# Redesigning a nanobody against a Bacillota pathogenicity island protein

The target is a pathogenicity island protein from Bacillota.

Target sequence: MSQVKSKFAEIPTHYDTKDVCRIVNIKQHMLYMKHGLFPVDMYYSKGLLVYVYDKAESEECYKKWCERTLE

Starting nanobody, numbered sequentially along the chain: QVQLQESGGGLVQAGGSLKLSCTASGLTDDLQLMGWFRQIARKKREFVASINTVFSHTNYLDSVKGRFIISRDDAKNTLYLQMNSLKPEDTAVYYCAARDYANPATDPEDYDYWGQGTQVTVSS

The predicted pose of the binder on its target:
Amino acid sequence: MSQVKSKFAEIPTHYDTKDVCRIVNIKQHMLYMKHGLFPVDMYYSKGLLVYVYDKAESEECYKKWCERTLE
Amino acid sequence: QVQLQESGGGLVQAGGSLKLSCTASGLTDDLQLMGWFRQIARKKREFVASINTVFSHTNYLDSVKGRFIISRDDAKNTLYLQMNSLKPEDTAVYYCAARDYANPATDPEDYDYWGQGTQVTVSS
Repeated sequence: MSQVKSKFAEIPTHYDTKDVCRIVNIKQHMLYMKHGLFPVDMYYSKGLLVYVYDKAESEECYKKWCERTLE
Repeated sequence: QVQLQESGGGLVQAGGSLKLSCTASGLTDDLQLMGWFRQIARKKREFVASINTVFSHTNYLDSVKGRFIISRDDAKNTLYLQMNSLKPEDTAVYYCAARDYANPATDPEDYDYWGQGTQVTVSS
């Protein structure tokens, strides 16, 4: 029997909106995951898929994305 | 609903300084990007500056970099634009804008909420 523990089982059931960064760019999201980040939430809003990331964990990747140096 | 209200516009001599304020009210907890745009007669609204409310990461229009400083007071839900070394070319209606997402944006169509504008006039 082969079972894999879902990464969603490791994220909290709630979060404070002050503690997150919300992004709506799929390429940015894919690069975040490439660097080991995992979203704490995802939802649809206003025609966009929103990716919610922990603030502290995502800060470095956010800066690199803005500077066009996130690879 | 989010409401944005600008203040601090007026008439100033070239070389002078002016500080704009924008107070956000309503459901402001979701705002992650705030910025300033300006509209010069017969032109589209032009991006001036933005600040990410999460990391305080700032962006500036090249022609204002070094002269304008965007900042915010989180406790007062107030965005500021300190405008120094003002030139007649800075004459415009200045708009406060805000967005629910942290992605940097310079296109007016990416912003969700808008103020009504405040006039800045720089005389020579």

All structures and binding changes here come from computational predictions, not measurements.

## Tyr101→Asp/Asp112→Ser

In the binder's CDR3, Tyr101 rests on the target's Val24, Leu48 and Val50, while Asp112 forms a salt bridge with the target's Lys46. Predicted affinity for the Tyr101→Asp/Asp112→Ser variant drops sharply, and no reliable binding pose emerges. A small, charged side chain probably suits this hydrophobic patch poorly, though the lost salt bridge could also contribute.

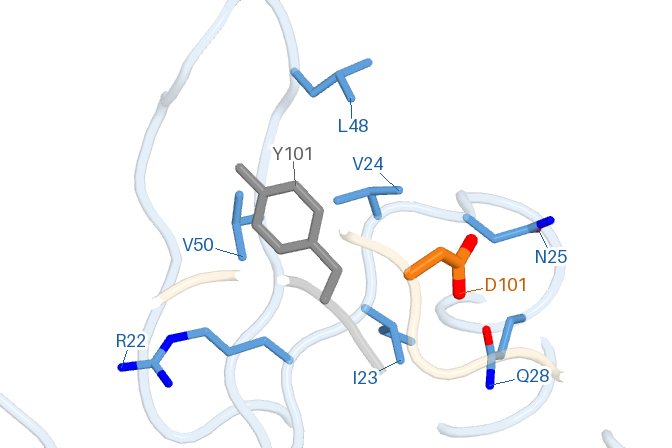
Tyr101→Asp near the target's Val24, Leu48 and Val50, with the old side chain gray, the new one orange and target residues blue. Each close-up shows one of several predicted models, with close polar atoms joined by dashes; a bond that most other predictions lack is treated as absent in the text.

## Tyr101→His

This variant changes only the tyrosine on that patch. Once Tyr101→His is in the sequence, affinity is expected to be lower. Histidine touches the target's Arg22 and Val24 but no longer reaches Leu48 or Val50, suggesting that its smaller, more polar ring covers the surface less well.

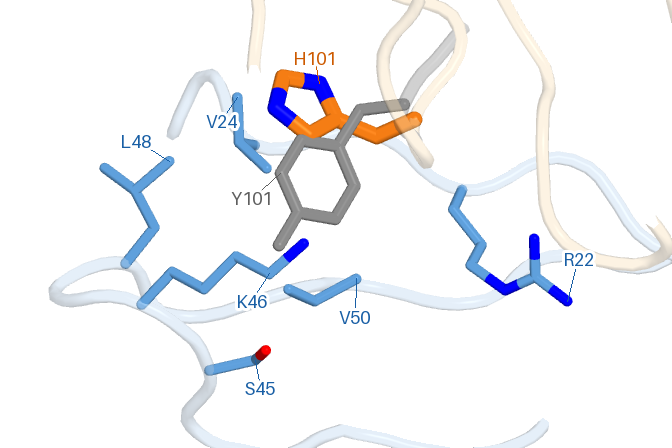
Tyr101→His with the target's Arg22, Val24, Leu48 and Val50.

## Arg99→His/Pro104→Arg

In CDR3, Arg99 only grazes the target's Val24, and Pro104 lies against Tyr62 and Cys66 on a target helix. Against the best design so far, this pair is predicted to bind less well. His99 makes no lasting contact. Arg104 hydrogen-bonds to the backbone of the target's Trp65 but sits near its Arg68, and the binder's His57 loses contact with the helix. Charge repulsion may contribute, although the changes are not tested separately.

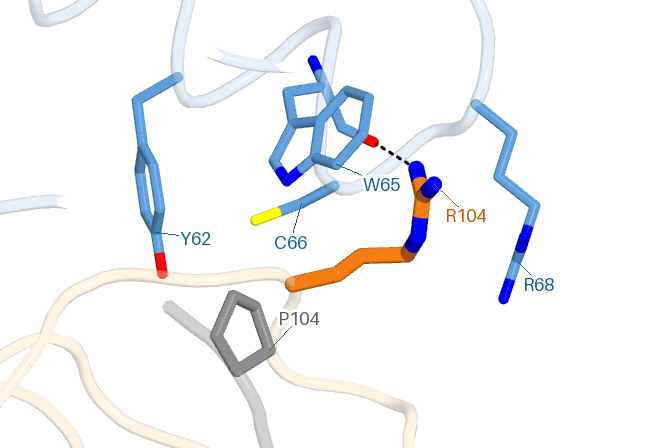
Pro104→Arg with the target's Tyr62, Trp65, Cys66 and Arg68.

## Asp100→Thr

CDR3's Asp100 hydrogen-bonds to the target's Arg22 through its own backbone and forms a salt bridge with the target's Lys46. Predicted affinity for the Asp100→Thr variant goes down. Threonine keeps the backbone bond but cannot make the salt bridge, so the negative charge appears useful here.

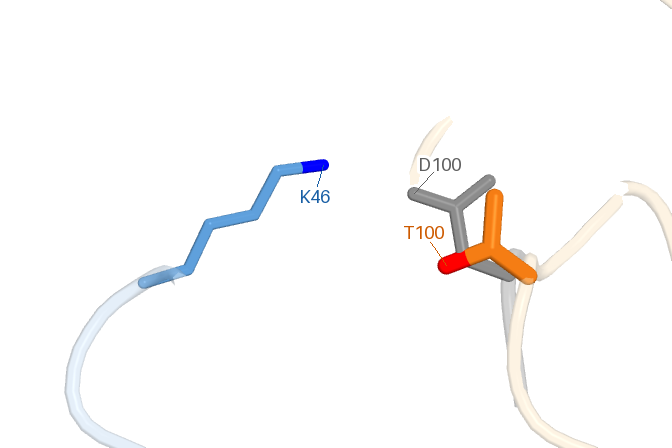
Asp100→Thr beside the target's Lys46.

## Asn103→Leu

Asn103 in CDR3 touches the target's Ile23 and hydrogen-bonds to its Gln28 and the backbone of its Val24. With Asn103→Leu in place, modelled affinity is far lower, and the complex has no dependable pose. Leucine's side chain cannot form hydrogen bonds, so it probably leaves polar target groups without partners.

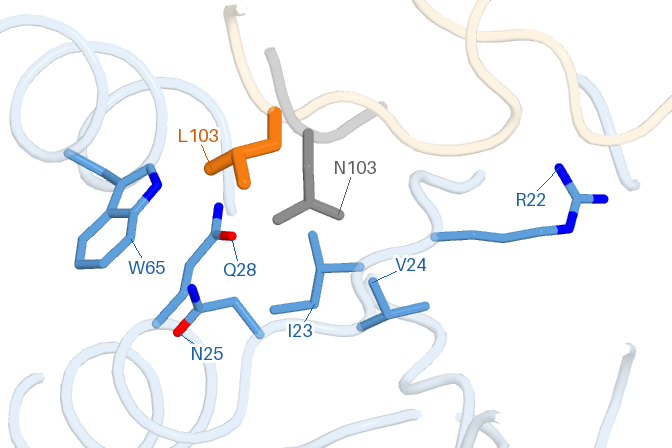
Asn103→Leu with the target's Ile23, Val24, Asn25 and Gln28.

## Asp29→Arg/Phe55→Lys

Asp29 in CDR1 brushes the target's Thr17 and Arg22, while Phe55 in CDR2 nestles among the target's Cys21, Lys55, Glu59 and Tyr62. This variant is predicted to bind far more weakly than the best design so far, and its placement is uncertain. Losing the aromatic ring is a plausible cause, but both changes also add positive charge near basic target residues.

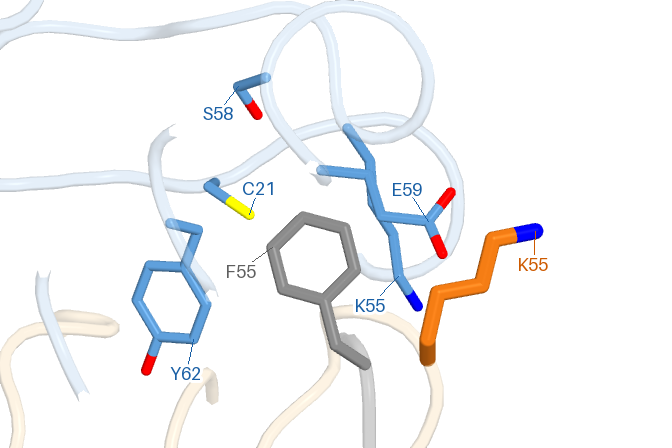
Phe55→Lys in the binder, with the target's Cys21, Lys55, Glu59 and Tyr62.

## Asn103→Asp

This change returns to the asparagine that bonds to the target's Val24 backbone and Gln28. Predicted affinity for the Asn103→Asp variant goes up, making it the best design so far.

Aspartate gives up Gln28 but hydrogen-bonds to the backbone of both Val24 and Asn25 in the target loop, and the binder's Pro104 gains contact with the target's Trp65. A carboxylate is well suited to accepting bonds from backbone NH groups, which may explain the gain despite the loss of salt bridges from the binder's Asp30 and Asp112.

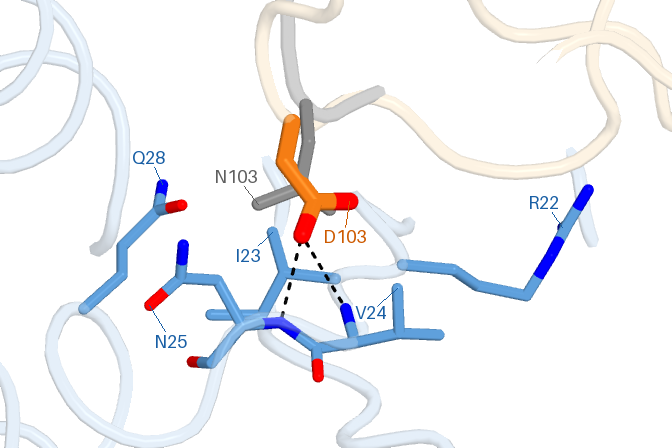
Asn103→Asp with the target's Ile23, Val24, Asn25 and Gln28.

## Asp100→Trp/Tyr101→Ile

In the design carrying Asp103, Asp100 makes its backbone bond to the target's Arg22, and Tyr101 covers the target's Arg22, Val24 and Val50. Once Asp100→Trp/Tyr101→Ile is introduced, affinity is expected to be much lower. Tryptophan spreads over the target's Arg22, Tyr43, Ser45, Lys46 and Val50, while isoleucine misses Val50. The binder's His57 and Pro104 both lose the target's Tyr62, so the reshaped loop may disturb the fit elsewhere.

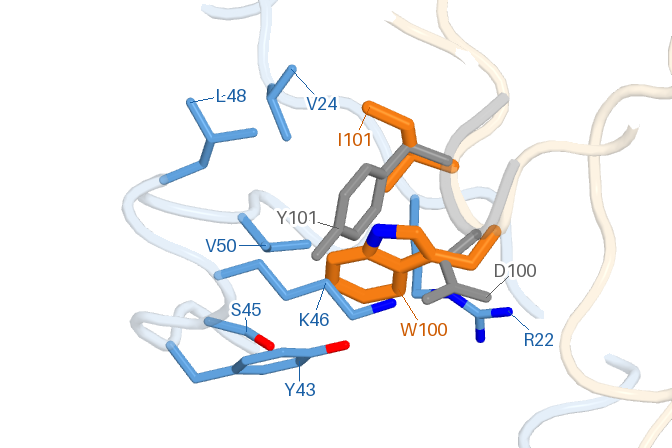
Asp100→Trp/Tyr101→Ile with the target's Arg22, Val24, Tyr43, Lys46 and Val50.

## Asn52→Leu/Asp103→Asn

Asn52 in CDR2 touches and hydrogen-bonds to the target's Tyr62, while Asp103 holds the backbone of the target's Val24 and Asn25. Relative to the best design so far, the prediction is far worse. Leu52 keeps the contact without the bond, Asn103 trades the target's Asn25 for Gln28, and the binder's Pro104 comes away from the helix. Undoing the aspartate probably costs something, and leucine may also fit awkwardly.

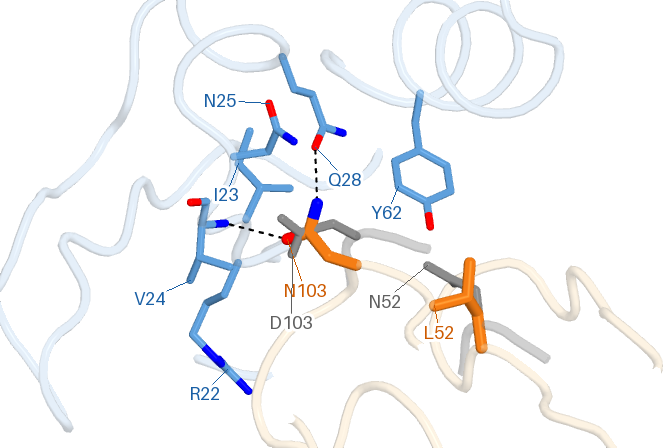
Asn52→Leu/Asp103→Asn with the target's Val24, Asn25, Gln28 and Tyr62.

## Asn52→Ala/Ala102→Val

Asn52 bonds to the target's Tyr62, and CDR3's Ala102 uses its backbone to bond to both that tyrosine and the backbone of the target's Arg22. Predicted affinity for the Asn52→Ala/Ala102→Val variant rises, and both changes join Asp103 in the best design so far.

Valine preserves the backbone bonds and adds packing against Tyr62, which Ala52 still touches without a hydrogen bond. A snugger nonpolar fit around the ring may be responsible, but neither change can be credited alone.

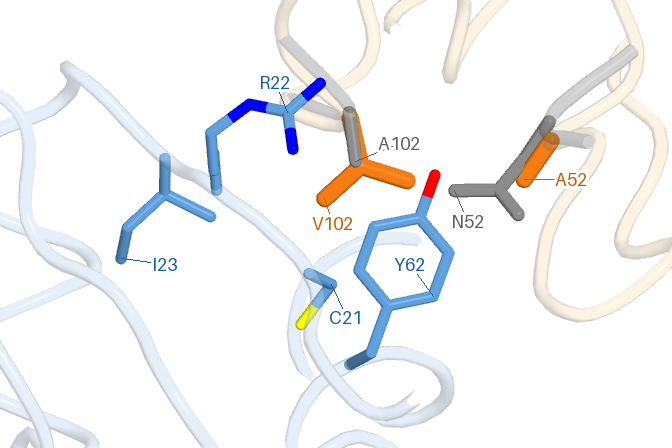
Asn52→Ala/Ala102→Val with the target's Cys21, Arg22, Ile23 and Tyr62.

## Gln32→Glu/Val102→Ser

Gln32 in CDR1 hydrogen-bonds to the backbone of the target's Val20 and Arg22, and Val102 leans on the target's Tyr62. With Gln32→Glu/Val102→Ser in the sequence, computed affinity is far lower. Glutamate gains a salt bridge to Arg22 but loses the Val20 bond, probably because it lacks glutamine's hydrogen-bond donor. Serine adds a bond to the Arg22 backbone but stops packing on Tyr62. The new polar contacts seem not to repay these losses.

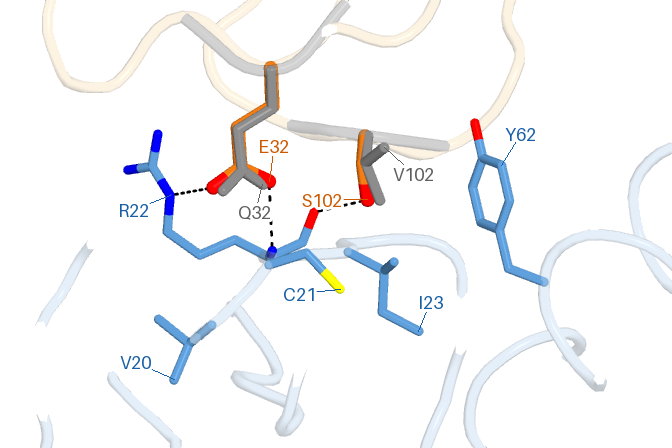
Gln32→Glu/Val102→Ser with the target's Val20, Cys21, Arg22 and Tyr62.

## Leu33→Arg/Tyr101→Phe

Leu33 in CDR1 makes only glancing contact with the target's Tyr62, while Tyr101 lies on the target's Arg22, Val24 and Val50. The pair is predicted to bind much less well than the best design so far. Phenylalanine keeps the same partners, and Arg33 hydrogen-bonds to Tyr62, but the binder's Ala52 and Pro104 lose that ring. Arginine may crowd the site, although a role for the missing hydroxyl cannot be excluded.

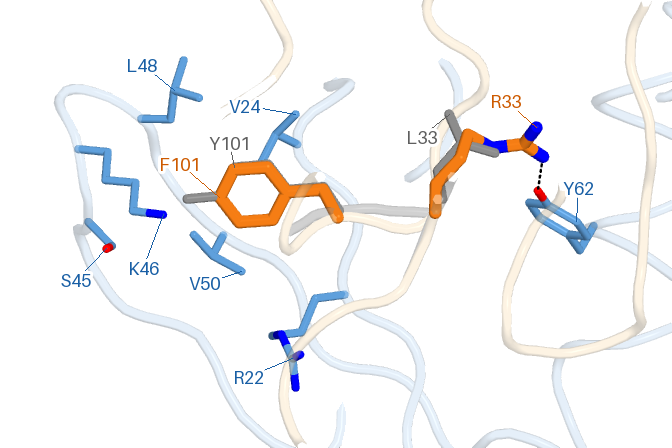
Leu33→Arg/Tyr101→Phe with the target's Arg22, Val24, Val50 and Tyr62.

## Tyr101→Asp

Here the tyrosine covering the target's Arg22, Val24 and Val50 becomes aspartate with no accompanying change. Predicted affinity for the Tyr101→Asp variant falls steeply, with no trustworthy pose. This change alone is thus enough to upset the modelled complex, probably by replacing a broad ring with a charge on a largely nonpolar surface.

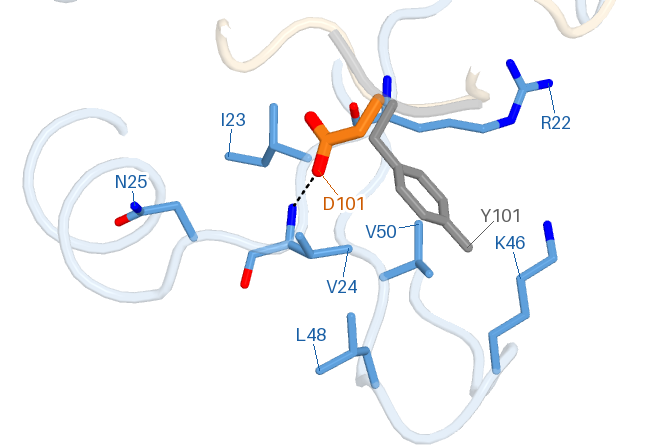
Tyr101→Asp with the target's Arg22, Val24, Leu48 and Val50.

## Val102→Ala/Asp103→Pro

Val102 contacts the target's Arg22 and Tyr62, and Asp103 bonds to the backbone of its Val24 and Asn25. Once Val102→Ala/Asp103→Pro is made, affinity is expected to be far lower. Alanine retains valine's partners, but proline touches only the target's Ile23, and the binder's Pro104 loses the target's Tyr62 and Trp65. The missing hydrogen bonds and proline's constrained backbone are likely contributors.

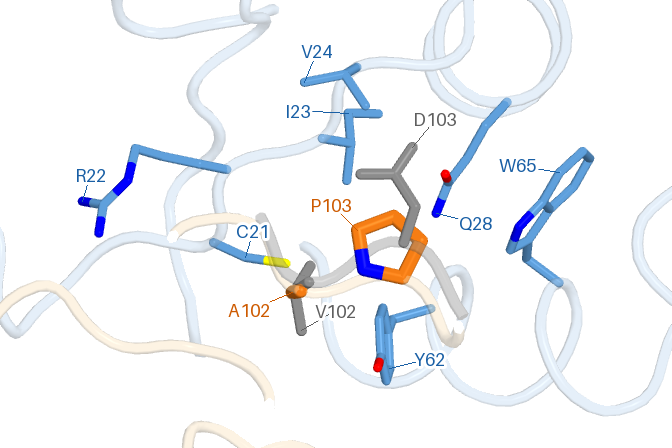
Val102→Ala/Asp103→Pro with the target's Arg22, Ile23, Val24 and Tyr62.

## Asp103→Ala/Pro104→Arg

Asp103 grips the target's Val24–Asn25 backbone, and Pro104 sits against its Tyr62, Trp65 and Cys66. Compared with the best design so far, modelled binding is far weaker. Ala103 makes only a backbone bond to Tyr62, while Val102 loses its own. Arg104 again bonds to the Trp65 backbone and approaches the target's Arg68. Lost hydrogen bonds and charge repulsion could both contribute.

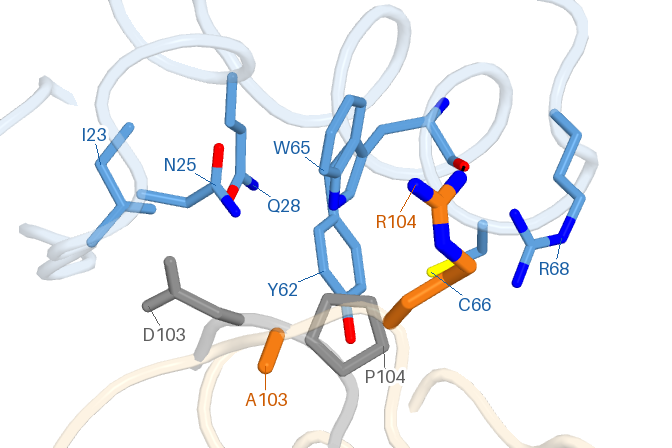
Asp103→Ala/Pro104→Arg with the target's Asn25, Tyr62, Trp65, Cys66 and Arg68.

## Pro108→Ala

Pro108 in CDR3 has no persistent contact with the target. Predicted affinity for the Pro108→Ala variant stays about the same. Alanine makes no lasting contact either, consistent with a position outside the interface, and the change is not kept.

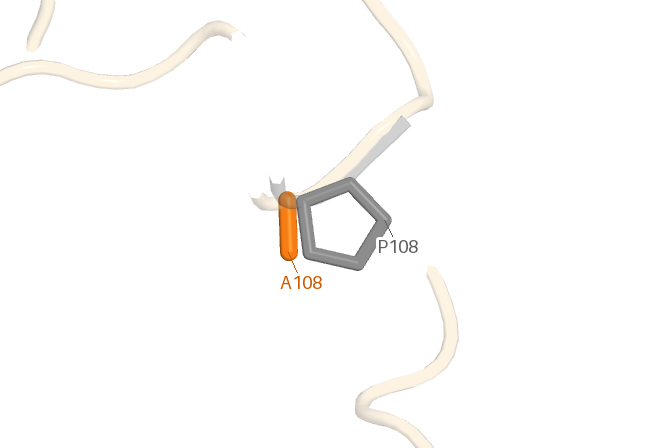
Pro108→Ala, with no target residue close enough to be drawn.

## The resulting design

The best design overall carries Asn52→Ala/Ala102→Val/Asn103→Asp. It is predicted to bind far better than the starting nanobody, and its interface is modelled with confidence.

Final sequence: QVQLQESGGGLVQAGGSLKLSCTASGLTDDLQLMGWFRQIARKKREFVASIATVFSHTNYLDSVKGRFIISRDDAKNTLYLQMNSLKPEDTAVYYCAARDYVDPATDPEDYDYWGQGTQVTVSS

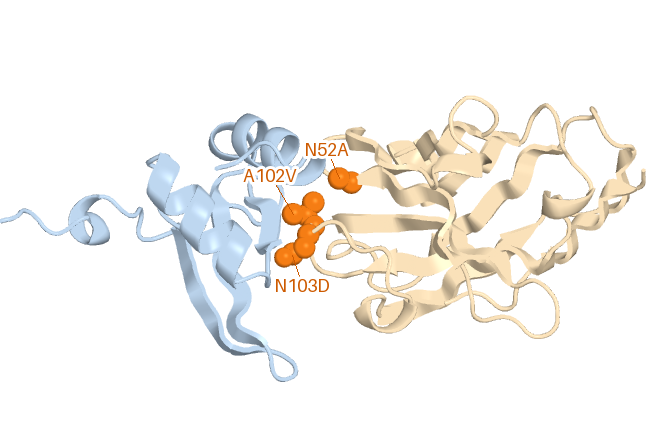
The whole final complex, with the target pale blue, the binder pale orange and side chains that differ from the start as orange spheres.

## What this target wants from a binder

The predictions favor an interface built around binder positions 100 to 104. Aspartate at 103, the only improvement made by a single change, suits the backbone of the target's Val24 and Asn25. Position 101 prefers tyrosine over the target's Val24 and Val50, and position 100 prefers aspartate to threonine near its Lys46.

Around the target's Tyr62, the favored arrangement is compact and nonpolar: the binder's Ala52, Val102 and Pro104, alongside Phe55's aromatic ring. The binder's Gln32 supplies hydrogen bonds to the target's Val20 and Arg22 backbone. Support for these choices is less direct, since they were changed only in pairs.

The predictions argue against aspartate or histidine at 101 and nonpolar side chains at 103. They also suggest caution with positive charge, particularly at 104 beside the target's Arg68. An added salt bridge or a larger contact surface is no guarantee of better predicted binding when backbone hydrogen bonds or packing around the target's Tyr62 are lost with it.